The target is a bacterial cytochrome c (the sequence may be one domain of it): MTRHVVTLALLLASPLAFAQDQGKALYTANCMACHGAKGDGNGPAAIALDPKPRSFSDAAFWEGKTNEDIKKVIKTGKPGTAMAPFPQLSDADVAALTTYLRTFEPKP
The starting binder is a nanobody, numbered sequentially along its chain: QVQLQESGGGLVQAGGSLRLSCVASGRTPEGQPMVWFRQAPGKERKFVAAIMQFWTVYAESVKGRFTISRDNAKNTVHLQMNSLKPEDTAVYYCHSVGGDDDEEYWGKGTQVTVSS

This is the structural model for those sequences.
Amino acid sequence: MTRHVVTLALLLASPLAFAQDQGKALYTANCMACHGAKGDGNGPAAIALDPKPRSFSDAAFWEGKTNEDIKKVIKTGKPGTAMAPFPQLSDADVAALTTYLRTFEPKP
Amino acid sequence: QVQLQESGGGLVQAGGSLRLSCVASGRTPEGQPMVWFRQAPGKERKFVAAIMQFWTVYAESVKGRFTISRDNAKNTVHLQMNSLKPEDTAVYYCHSVGGDDDEEYWGKGTQVTVSS
């Protein structure tokens, strides 16, 4: 099996691939205008925001961050900022979105 | 591919109102953010308002006067502009950022002229 683990990954990754596609759709609909398509905090609305949106491309942001930390921010927002809560998202939606946000984390 | 078309611009007296519409055609993901920008002559394009699935954002200069809304059934975004001022004079552009490749879709713009 070459680098084309895609066939094996299809057997194991069907739920993960679905979650990643759903997470990307949720990110596009709810996050991208502020956080940007690249997760760099430079979305088209970002210039109107103070403080500036979080960059998910920043390795320091991810230090010590668990998935539960990320899910909490999505659900409850960050008081005093434009990062509003998303109580409308189900637990499955929040989990899918969190998985997608992890794709912005710089690899060591 | 997405095509965006703005309408509703025109000439209006200061204090008046206009309602801009942006119709999206082609393949658009549900809930895709839509953004209004404006560009005055000789100036850079500036953010006006954005609508996302659950939230809206406004430039400080338009808060309380402009309202962005969306009709997903018609793939249309509206910008209701009240209490218009001469400094609101600009070409207004509808903008959508597509998917993975940071594709940018822009309308051709609609002129808004506010006379004093």
């Amino acid at each position: 099996m070459t680098r084309h683990v895609v066939t094996l990954a299809l057997l194991l990754a069907s739920p993960l691939a679905f979650a990643q596609d759903q997470g990307k759709a949720l990110y596009t609909a709810n996050c991208m205008a502020c956080h940007g398509a690249k997760g760099d905090g430079n979305g088209p609305a970002a210039i109107a925001l103070d403080p500036k949106p979080r960059s998910f491309s920043d390795a320091a942001f991810w230090e010590g961050k668990t998935n539960e930390d990320i899910k909490k921010v999505i659900k409850t927002g960050k008081p005093g900022t434009a990062m509003a809560p998303f109580p409308q998202l189900s637990d499955a939606d929040v989990a899918a979105l969190t998985t997608y946000l992890r794709t912005f984390e710089p690899k060591p | 591919q997405v095509q965006l078309q703005e309408s509703g611009g025109g000439l209006v007296q200061a204090g008046g109102s206009l309602r801009l519409s942006c119709v999206a055609s082609g393949r658009t993901p549900e809930g895709q953010p839509m953004v209004w920008f404006r560009q005055a002559p000789g100036k850079e394009r500036k953010f006006v308002a954005a609508i996302m699935q659950f939230w809206t954002v406004y430039a400080e200069s338009v808060k309380g006067r402009f309202t962005i809304s969306r009709d997903n059934a018609k793939n249309t975004v509206h910008l209701q502009m009240n209490s218009l001022k001469p400094e609101d004079t600009a070409v207004y552009y509808c903008h959508s950022v597509g998917g993975d490749d940071d594709e940018e879709y822009w309308g051709k713009g609609t002129q808004v002229t506010v006379s004093s």
All structures and binding effects described here were computed, not measured, and would need experiments to confirm them.

The first variant carried the mutation Gly31 to Tyr. Binder residue 31 sits in CDR1, where the glycine, with no side chain to offer, only grazed target Ala29. The mutation was predicted to strengthen binding, and Tyr31 became part of the template. The tyrosine still made only a light contact with target Ala29, so the listed contacts don't account for the gain. Its larger, aromatic side chain may have covered more of the surface nearby, but that is an inference.

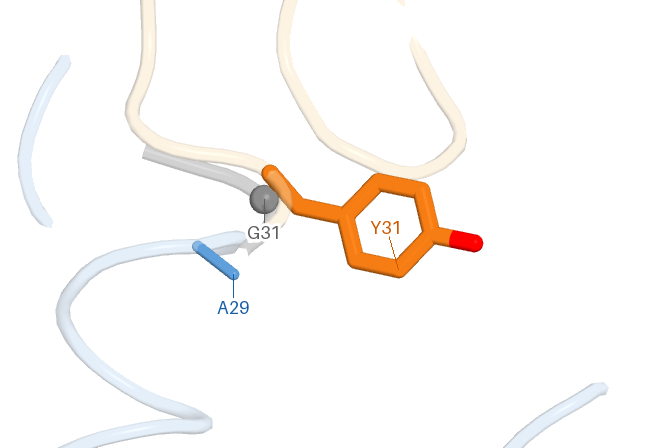
Close-up of Gly31 to Tyr, with the old side chain in gray, the new one in orange and target Ala29 in blue. Here and below, any dashes link polar atoms that lie close in one sampled model; only those that persist from model to model count as bonds in the text.

Next came Val97 to Glu, in CDR3. In the template, the greasy side chain of Val97 rested against target Met32. Predicted affinity was essentially unchanged, and the template stayed as it was. Glu97 touched target Met32, Ala37 and Pro44 only lightly, while the binder's Pro33 gained packing against target Ala29. A charged side chain is a poorer match for methionine than valine is, but the new contact at Pro33 may have offset that loss.

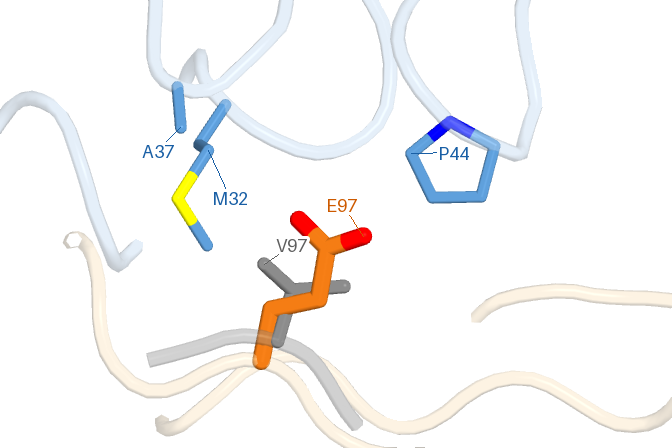
Close-up of Val97 to Glu, with target Met32, Ala37 and Pro44 drawn.

The following variant combined three mutations: Phe54 to Met and Tyr58 to Gly in CDR2, and Gly99 to Ala in CDR3. Phe54 had packed against target Asn30, Phe86 and Gln88, Tyr58 had brushed target Ala48, and Gly99 had lightly touched target Lys24. The combination ranked far worse and was dropped. Met54 kept all the old neighbors and added target Leu89, Gly58 had no lasting contact, and Ala99 lightly touched target Lys24, Thr28, Met32 and Ala37. The binder's Trp55 also lost its hydrogen bond to the backbone of target Pro85. Losing two aromatic rings probably hurt, though the variant can't show which mutation did the damage.

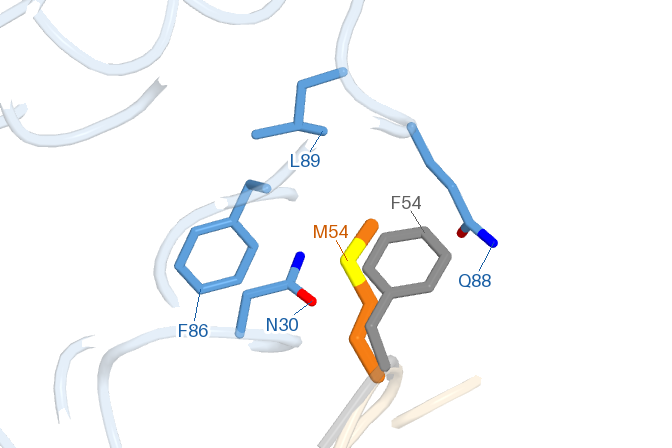
Close-up of Phe54 to Met, with target Asn30, Phe86, Gln88 and Leu89 drawn.

Val57 to Thr tested another CDR2 position, where the valine packed against target Ala45. The threonine variant was a poorer predicted binder, so valine remained in the template. Thr57 made only faint contact with target Ala45 and Leu49, and the salt bridge between the binder's Asp100 and target Lys24 disappeared. Threonine is close to valine in size but more polar, which probably suited these nonpolar neighbors less well.

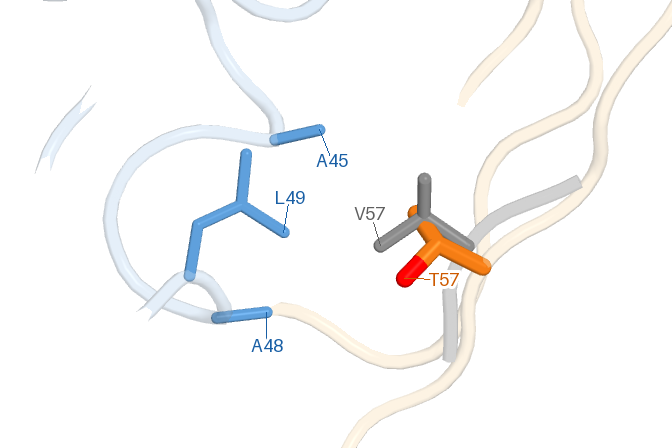
Close-up of Val57 to Thr, with target Ala45, Ala48 and Leu49 drawn.

Asp100 to Gln changed the CDR3 residue that formed that salt bridge with target Lys24. The swap kept a polar side chain but removed its negative charge. The variant ranked level with the template, which was kept. Gln100 touched target Lys24 only lightly, and the binder's Pro33 gained packing on target Ala29. The salt bridge therefore seemed to add little net predicted affinity, perhaps because pulling charged groups out of water costs much of what their attraction returns.

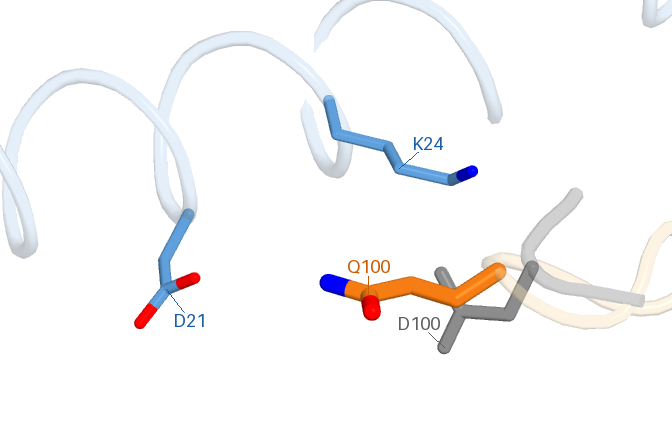
Close-up of Asp100 to Gln, with target Asp21 and Lys24 drawn.

Phe54 to Asn returned to the CDR2 phenylalanine that packed on target Asn30, Phe86 and Gln88, this time as a single mutation. Predicted affinity fell sharply, and Phe54 stayed. The model could not settle on a reliable placement for this variant, so its contacts can't be described. Asparagine is small and polar, and it probably could not replace the broad nonpolar surface that phenylalanine offered to target Phe86.

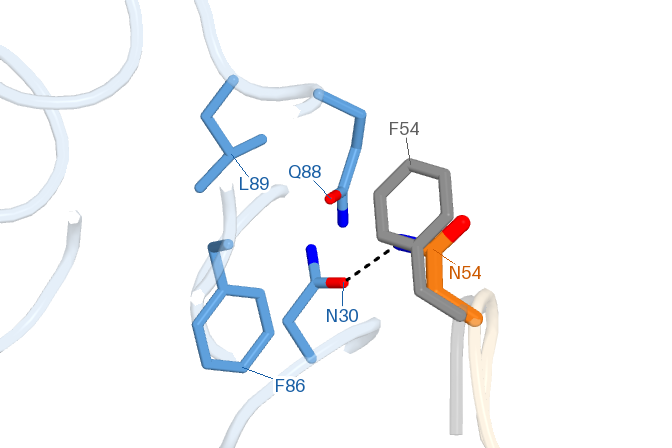
Close-up of Phe54 to Asn, with target Asn30, Phe86, Gln88 and Leu89 drawn.

Pro33 to Ser altered a CDR1 residue that packed against target Thr28. Here a rigid, nonpolar side chain gave way to a small one with a hydroxyl group. The change was predicted to make no real difference, and proline was retained. The side chain of Ser33 formed hydrogen bonds to the backbone of target Thr28 and Ala29, and His95 in the binder gained packing on target Pro44. These new contacts may have made up for the lost proline surface.

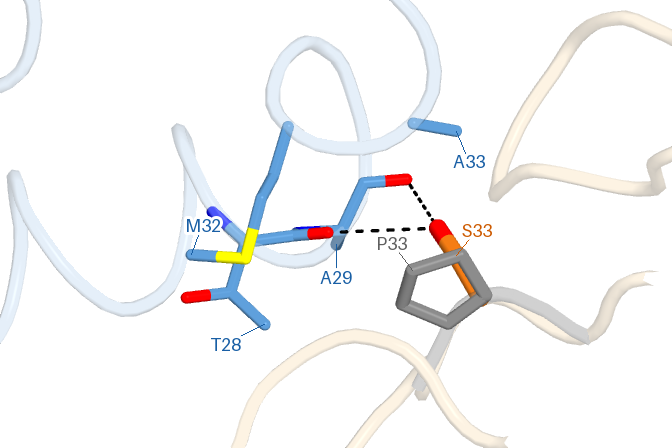
Close-up of Pro33 to Ser, with target Thr28, Ala29, Met32 and Ala33 drawn.

Another triple variant joined Tyr31 to Gln in CDR1, Met52 to Leu in CDR2 and Gly99 to Thr in CDR3. Tyr31 lightly touched target Ala29, Met52 packed on target Ala33 and Cys34, and Gly99 grazed target Lys24. Together the mutations were expected to hurt binding, and none was carried forward. Gln31 still only brushed target Ala29, Leu52 kept target Ala33 but lost Cys34, and the backbone of Thr99 hydrogen-bonded to target Lys24. The shorter reach of Leu52 may have contributed, but the three effects can't be separated.

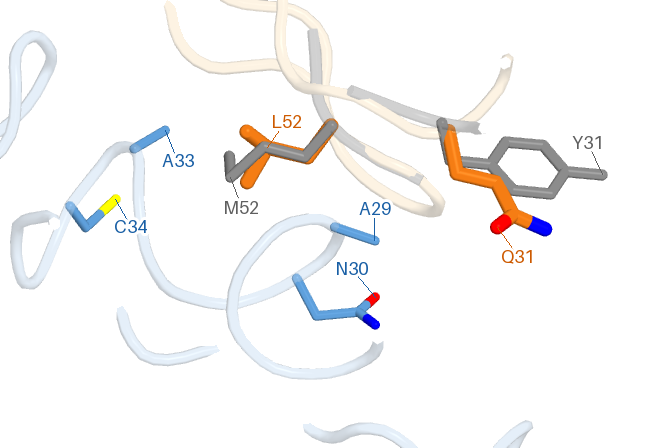
Close-up of Met52 to Leu and Tyr31 to Gln, with target Ala29, Asn30, Ala33 and Cys34 drawn.

In Tyr58 to Asp, a large aromatic side chain in CDR2 was exchanged for a small, negatively charged one. Tyr58 had made only slight contact with target Ala48. The variant scarcely differed from the template in predicted affinity, and the tyrosine was left in place. Asp58 also made just a faint contact with target Ala48. With so little touching the target before or after, there was probably not much binding surface to lose.

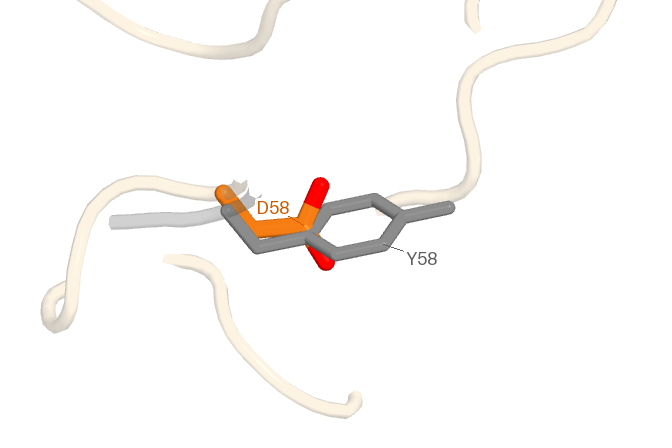
Close-up of Tyr58 to Asp, with no target residue near enough to be drawn.

Gly99 to Tyr placed a large aromatic side chain in CDR3, where the glycine had barely reached target Lys24. Binding was predicted to be about as strong as before, so Gly99 remained. The new residue looked busier: Tyr99 packed on target Lys24 and Ala25, and its backbone hydrogen-bonded to Lys24. Extra contacts thus brought no predicted gain. One possible reason is that holding a large side chain in place carried its own cost.

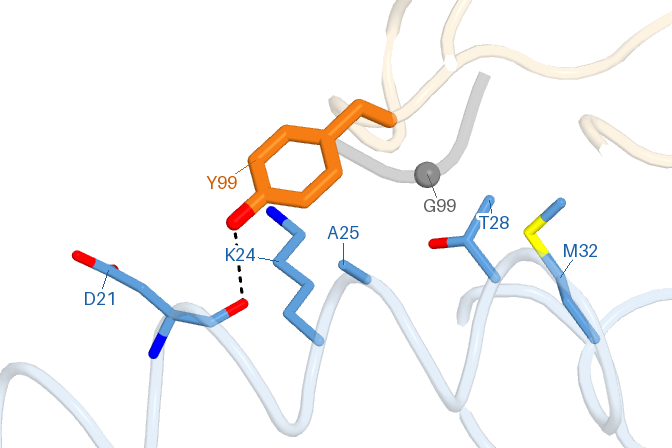
Close-up of Gly99 to Tyr, with target Asp21, Lys24, Ala25, Thr28 and Met32 drawn.

Gln32 to Asn was a subtle mutation in CDR1, shortening the side chain while keeping its amide group. Gln32 had no lasting contact with the target. The variant was a better predicted binder, and Asn32 joined Tyr31 in the template. Asn32 lightly touched target Thr28. The shorter amide may have fitted better beside this small polar residue, although so slight a contact hardly explains the improvement by itself.

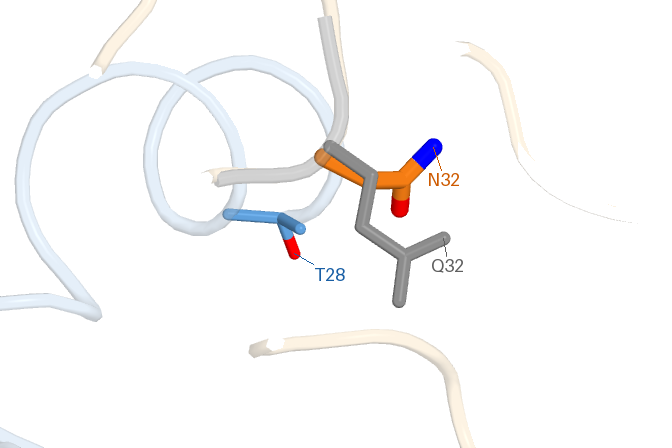
Close-up of Gln32 to Asn, with target Thr28 drawn.

Phe54 to Leu tried a nonpolar replacement without a ring at the CDR2 position that packed on target Asn30, Phe86 and Gln88. It ranked worse than the template, and phenylalanine was kept. Leu54 packed on the same three target residues, and the binder's Pro33 even gained contact with target Met32. Since the neighbors were unchanged, the likely loss was the flat aromatic face that phenylalanine could present to target Phe86.

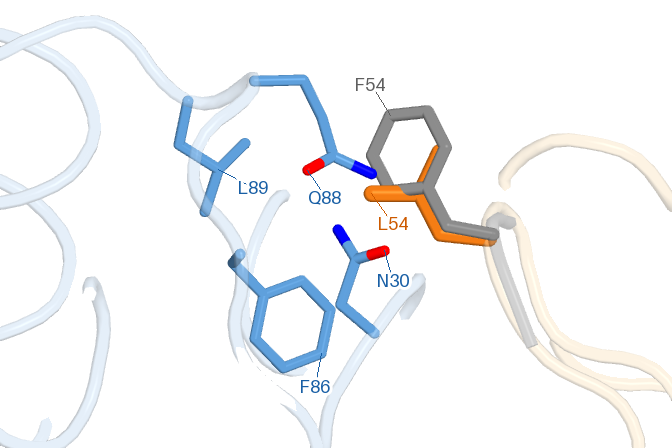
Close-up of Phe54 to Leu, with target Asn30, Phe86, Gln88 and Leu89 drawn.

Phe54 to Thr put a small, partly polar side chain at the same position, in place of the ring that packed on target Asn30, Phe86 and Gln88. This mutation was predicted to weaken binding severely and was not adopted. No dependable arrangement emerged at the interface, so new contacts can't be given. Threonine was probably too small and too polar to fill the space left by phenylalanine.

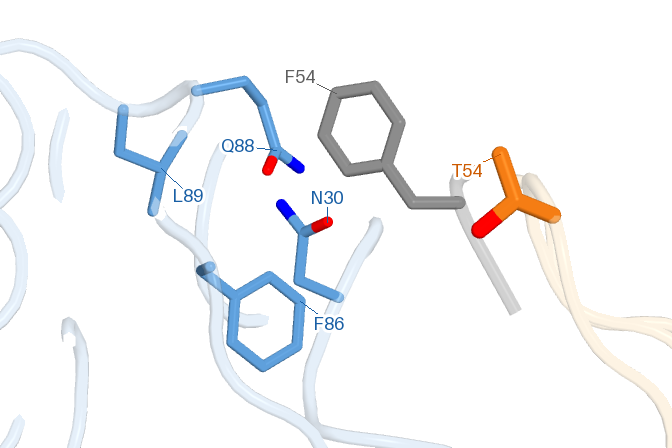
Close-up of Phe54 to Thr, with target Asn30, Phe86, Gln88 and Leu89 drawn.

Gln53 to Trp changed the neighboring CDR2 residue. Gln53 shared a backbone-to-backbone hydrogen bond with target Ala29, packed on that alanine, and hydrogen-bonded to target Asn30. With tryptophan there, predicted affinity dropped by a large margin, and the glutamine stayed. The model again failed to produce a pose that could be trusted. Tryptophan is much bulkier than glutamine and lacks its amide, so it may have been unable to fit or to replace the bond to target Asn30.

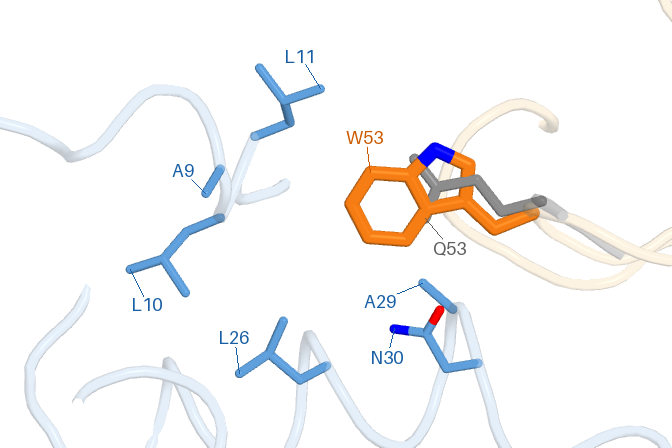
Close-up of Gln53 to Trp, with target Ala9, Leu10, Leu11, Leu26, Ala29 and Asn30 drawn.

Gly98 to Glu introduced a long, charged side chain in CDR3. The glycine had sat close enough to touch target Thr28 and Met32 lightly. The variant was expected to bind less well, and Gly98 was retained. Glu98 had no lasting contact with the target, although the binder's Pro33 gained packing on target Met32. There may simply have been no room for a larger side chain where the glycine approached the target.

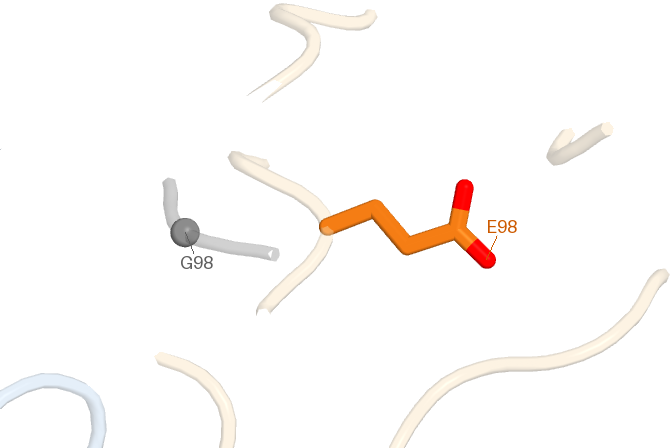
Close-up of Gly98 to Glu, with the old binder laid onto the new pose and no target residue near enough to be drawn.

The next variant combined Val57 to Ala and Tyr58 to Arg in CDR2 with Gly98 to Leu in CDR3. Val57 packed on target Ala45, Tyr58 brushed target Ala48, and Gly98 lightly touched target Thr28 and Met32. The trio ranked far below the template and was rejected. Ala57 and Leu98 had no lasting contacts, Arg58 still only brushed target Ala48, and the binder's Pro33 lost its packing on target Ala33. Alanine's smaller side chain probably gave up useful surface at position 57, but the share of each mutation remains unknown.

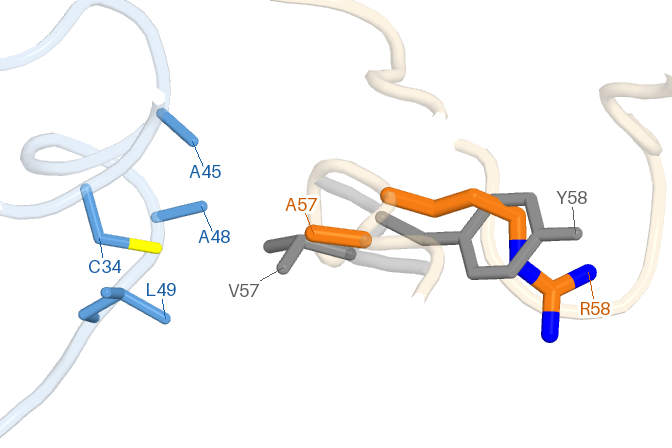
Close-up of Val57 to Ala and Tyr58 to Arg, with target Cys34, Ala45, Ala48 and Leu49 drawn.

Pro33 to Asn revisited CDR1, where the proline now packed on target Thr28 and Ala33. Asparagine is larger than serine and more polar than proline. Predicted affinity fell steeply, so Pro33 was kept. The side chain of Asn33 hydrogen-bonded to the backbone of target Thr28 and packed on Ala29, but contact with target Ala33 was gone. These contacts don't clearly explain so large a drop, especially as serine had been tolerated in an earlier template.

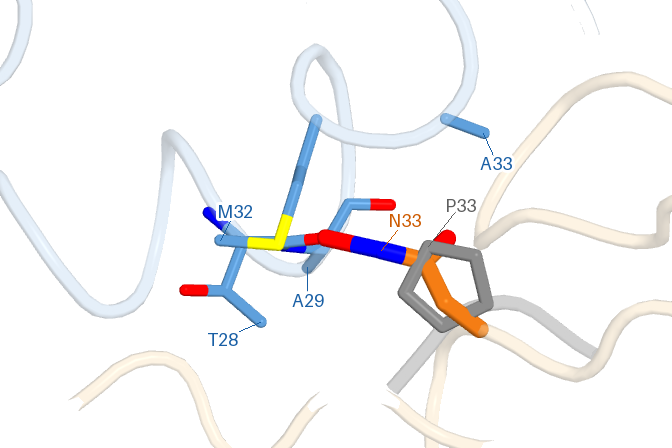
Close-up of Pro33 to Asn, with target Thr28, Ala29, Met32 and Ala33 drawn.

Three CDR3 mutations were then made together: Val97 to Glu, Gly99 to Pro and Asp102 to Ala. Val97 packed on target Pro44, Gly99 lightly touched target Lys24, Thr28 and Met32, and Asp102 had no lasting contact. The combination was predicted to improve binding, and all three entered the template. Glu97 still packed on target Pro44, Pro99 packed on target Lys24 and Met32, and Ala102 remained clear of the target. The added nonpolar surface of Pro99 may have helped, but no variant tested it alone.

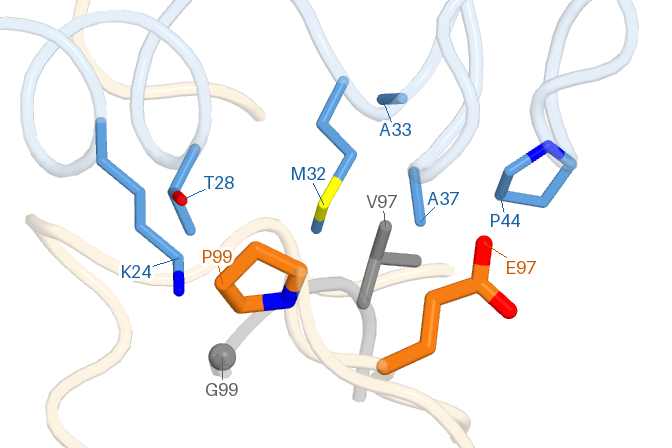
Close-up of Gly99 to Pro and Val97 to Glu, with target Lys24, Thr28, Met32, Ala33, Ala37 and Pro44 drawn.

That variant was the best design overall, with a far higher predicted affinity than the starting nanobody. It carried Tyr31, Asn32, Glu97, Pro99 and Ala102: QVQLQESGGGLVQAGGSLRLSCVASGRTPEYNPMVWFRQAPGKERKFVAAIMQFWTVYAESVKGRFTISRDNAKNTVHLQMNSLKPEDTAVYYCHSEGPDDAEEYWGKGTQVTVSS

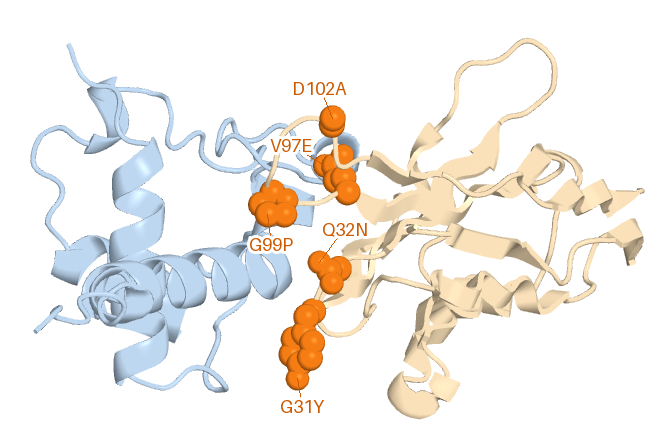
The whole final complex, with the target in pale blue, the binder in pale orange and the side chains that differ from the start as orange spheres.

For this target, the predictions favored a largely nonpolar binding surface with a few well-placed polar contacts. The clearest lesson was at binder position 54, which called for phenylalanine against target Asn30, Phe86 and Gln88. Leucine was worse, asparagine and threonine were much worse, and methionine appeared only in a failed combination. Beside it, Gln53 bonded to target Ala29 and Asn30, and the one replacement tried, bulky tryptophan, was strongly disfavored. Position 57 favored valine facing target Ala45; threonine was worse, and alanine failed as part of a trio.

In CDR1, tyrosine at 31 and asparagine at 32 were favored over the original residues, though their light contacts explain little. Pro33 was best kept: serine was neutral in an earlier template, but asparagine was strongly disfavored. In CDR3, glycine was the safer choice at 98, since glutamate hurt and leucine belonged to a failed combination. Position 99 was more permissive, with tyrosine neutral alone and proline part of a successful trio. Position 97 accepted valine or glutamate, and losing the charge at 100 cost little despite the salt bridge to target Lys24. Position 58 tolerated aspartate.

Val35, Phe37 and Phe47, which packed around target Pro44, and Trp55, which packed on target Ala84, Pro85 and Phe86, were never varied. Their importance is inferred from contacts alone. Met52, against target Ala33 and Cys34, was changed only within a losing combination. The predictions therefore favor preserving this nonpolar core, avoiding small polar replacements at 54 and bulk at 53, and not treating a longer list of contacts as proof of stronger binding.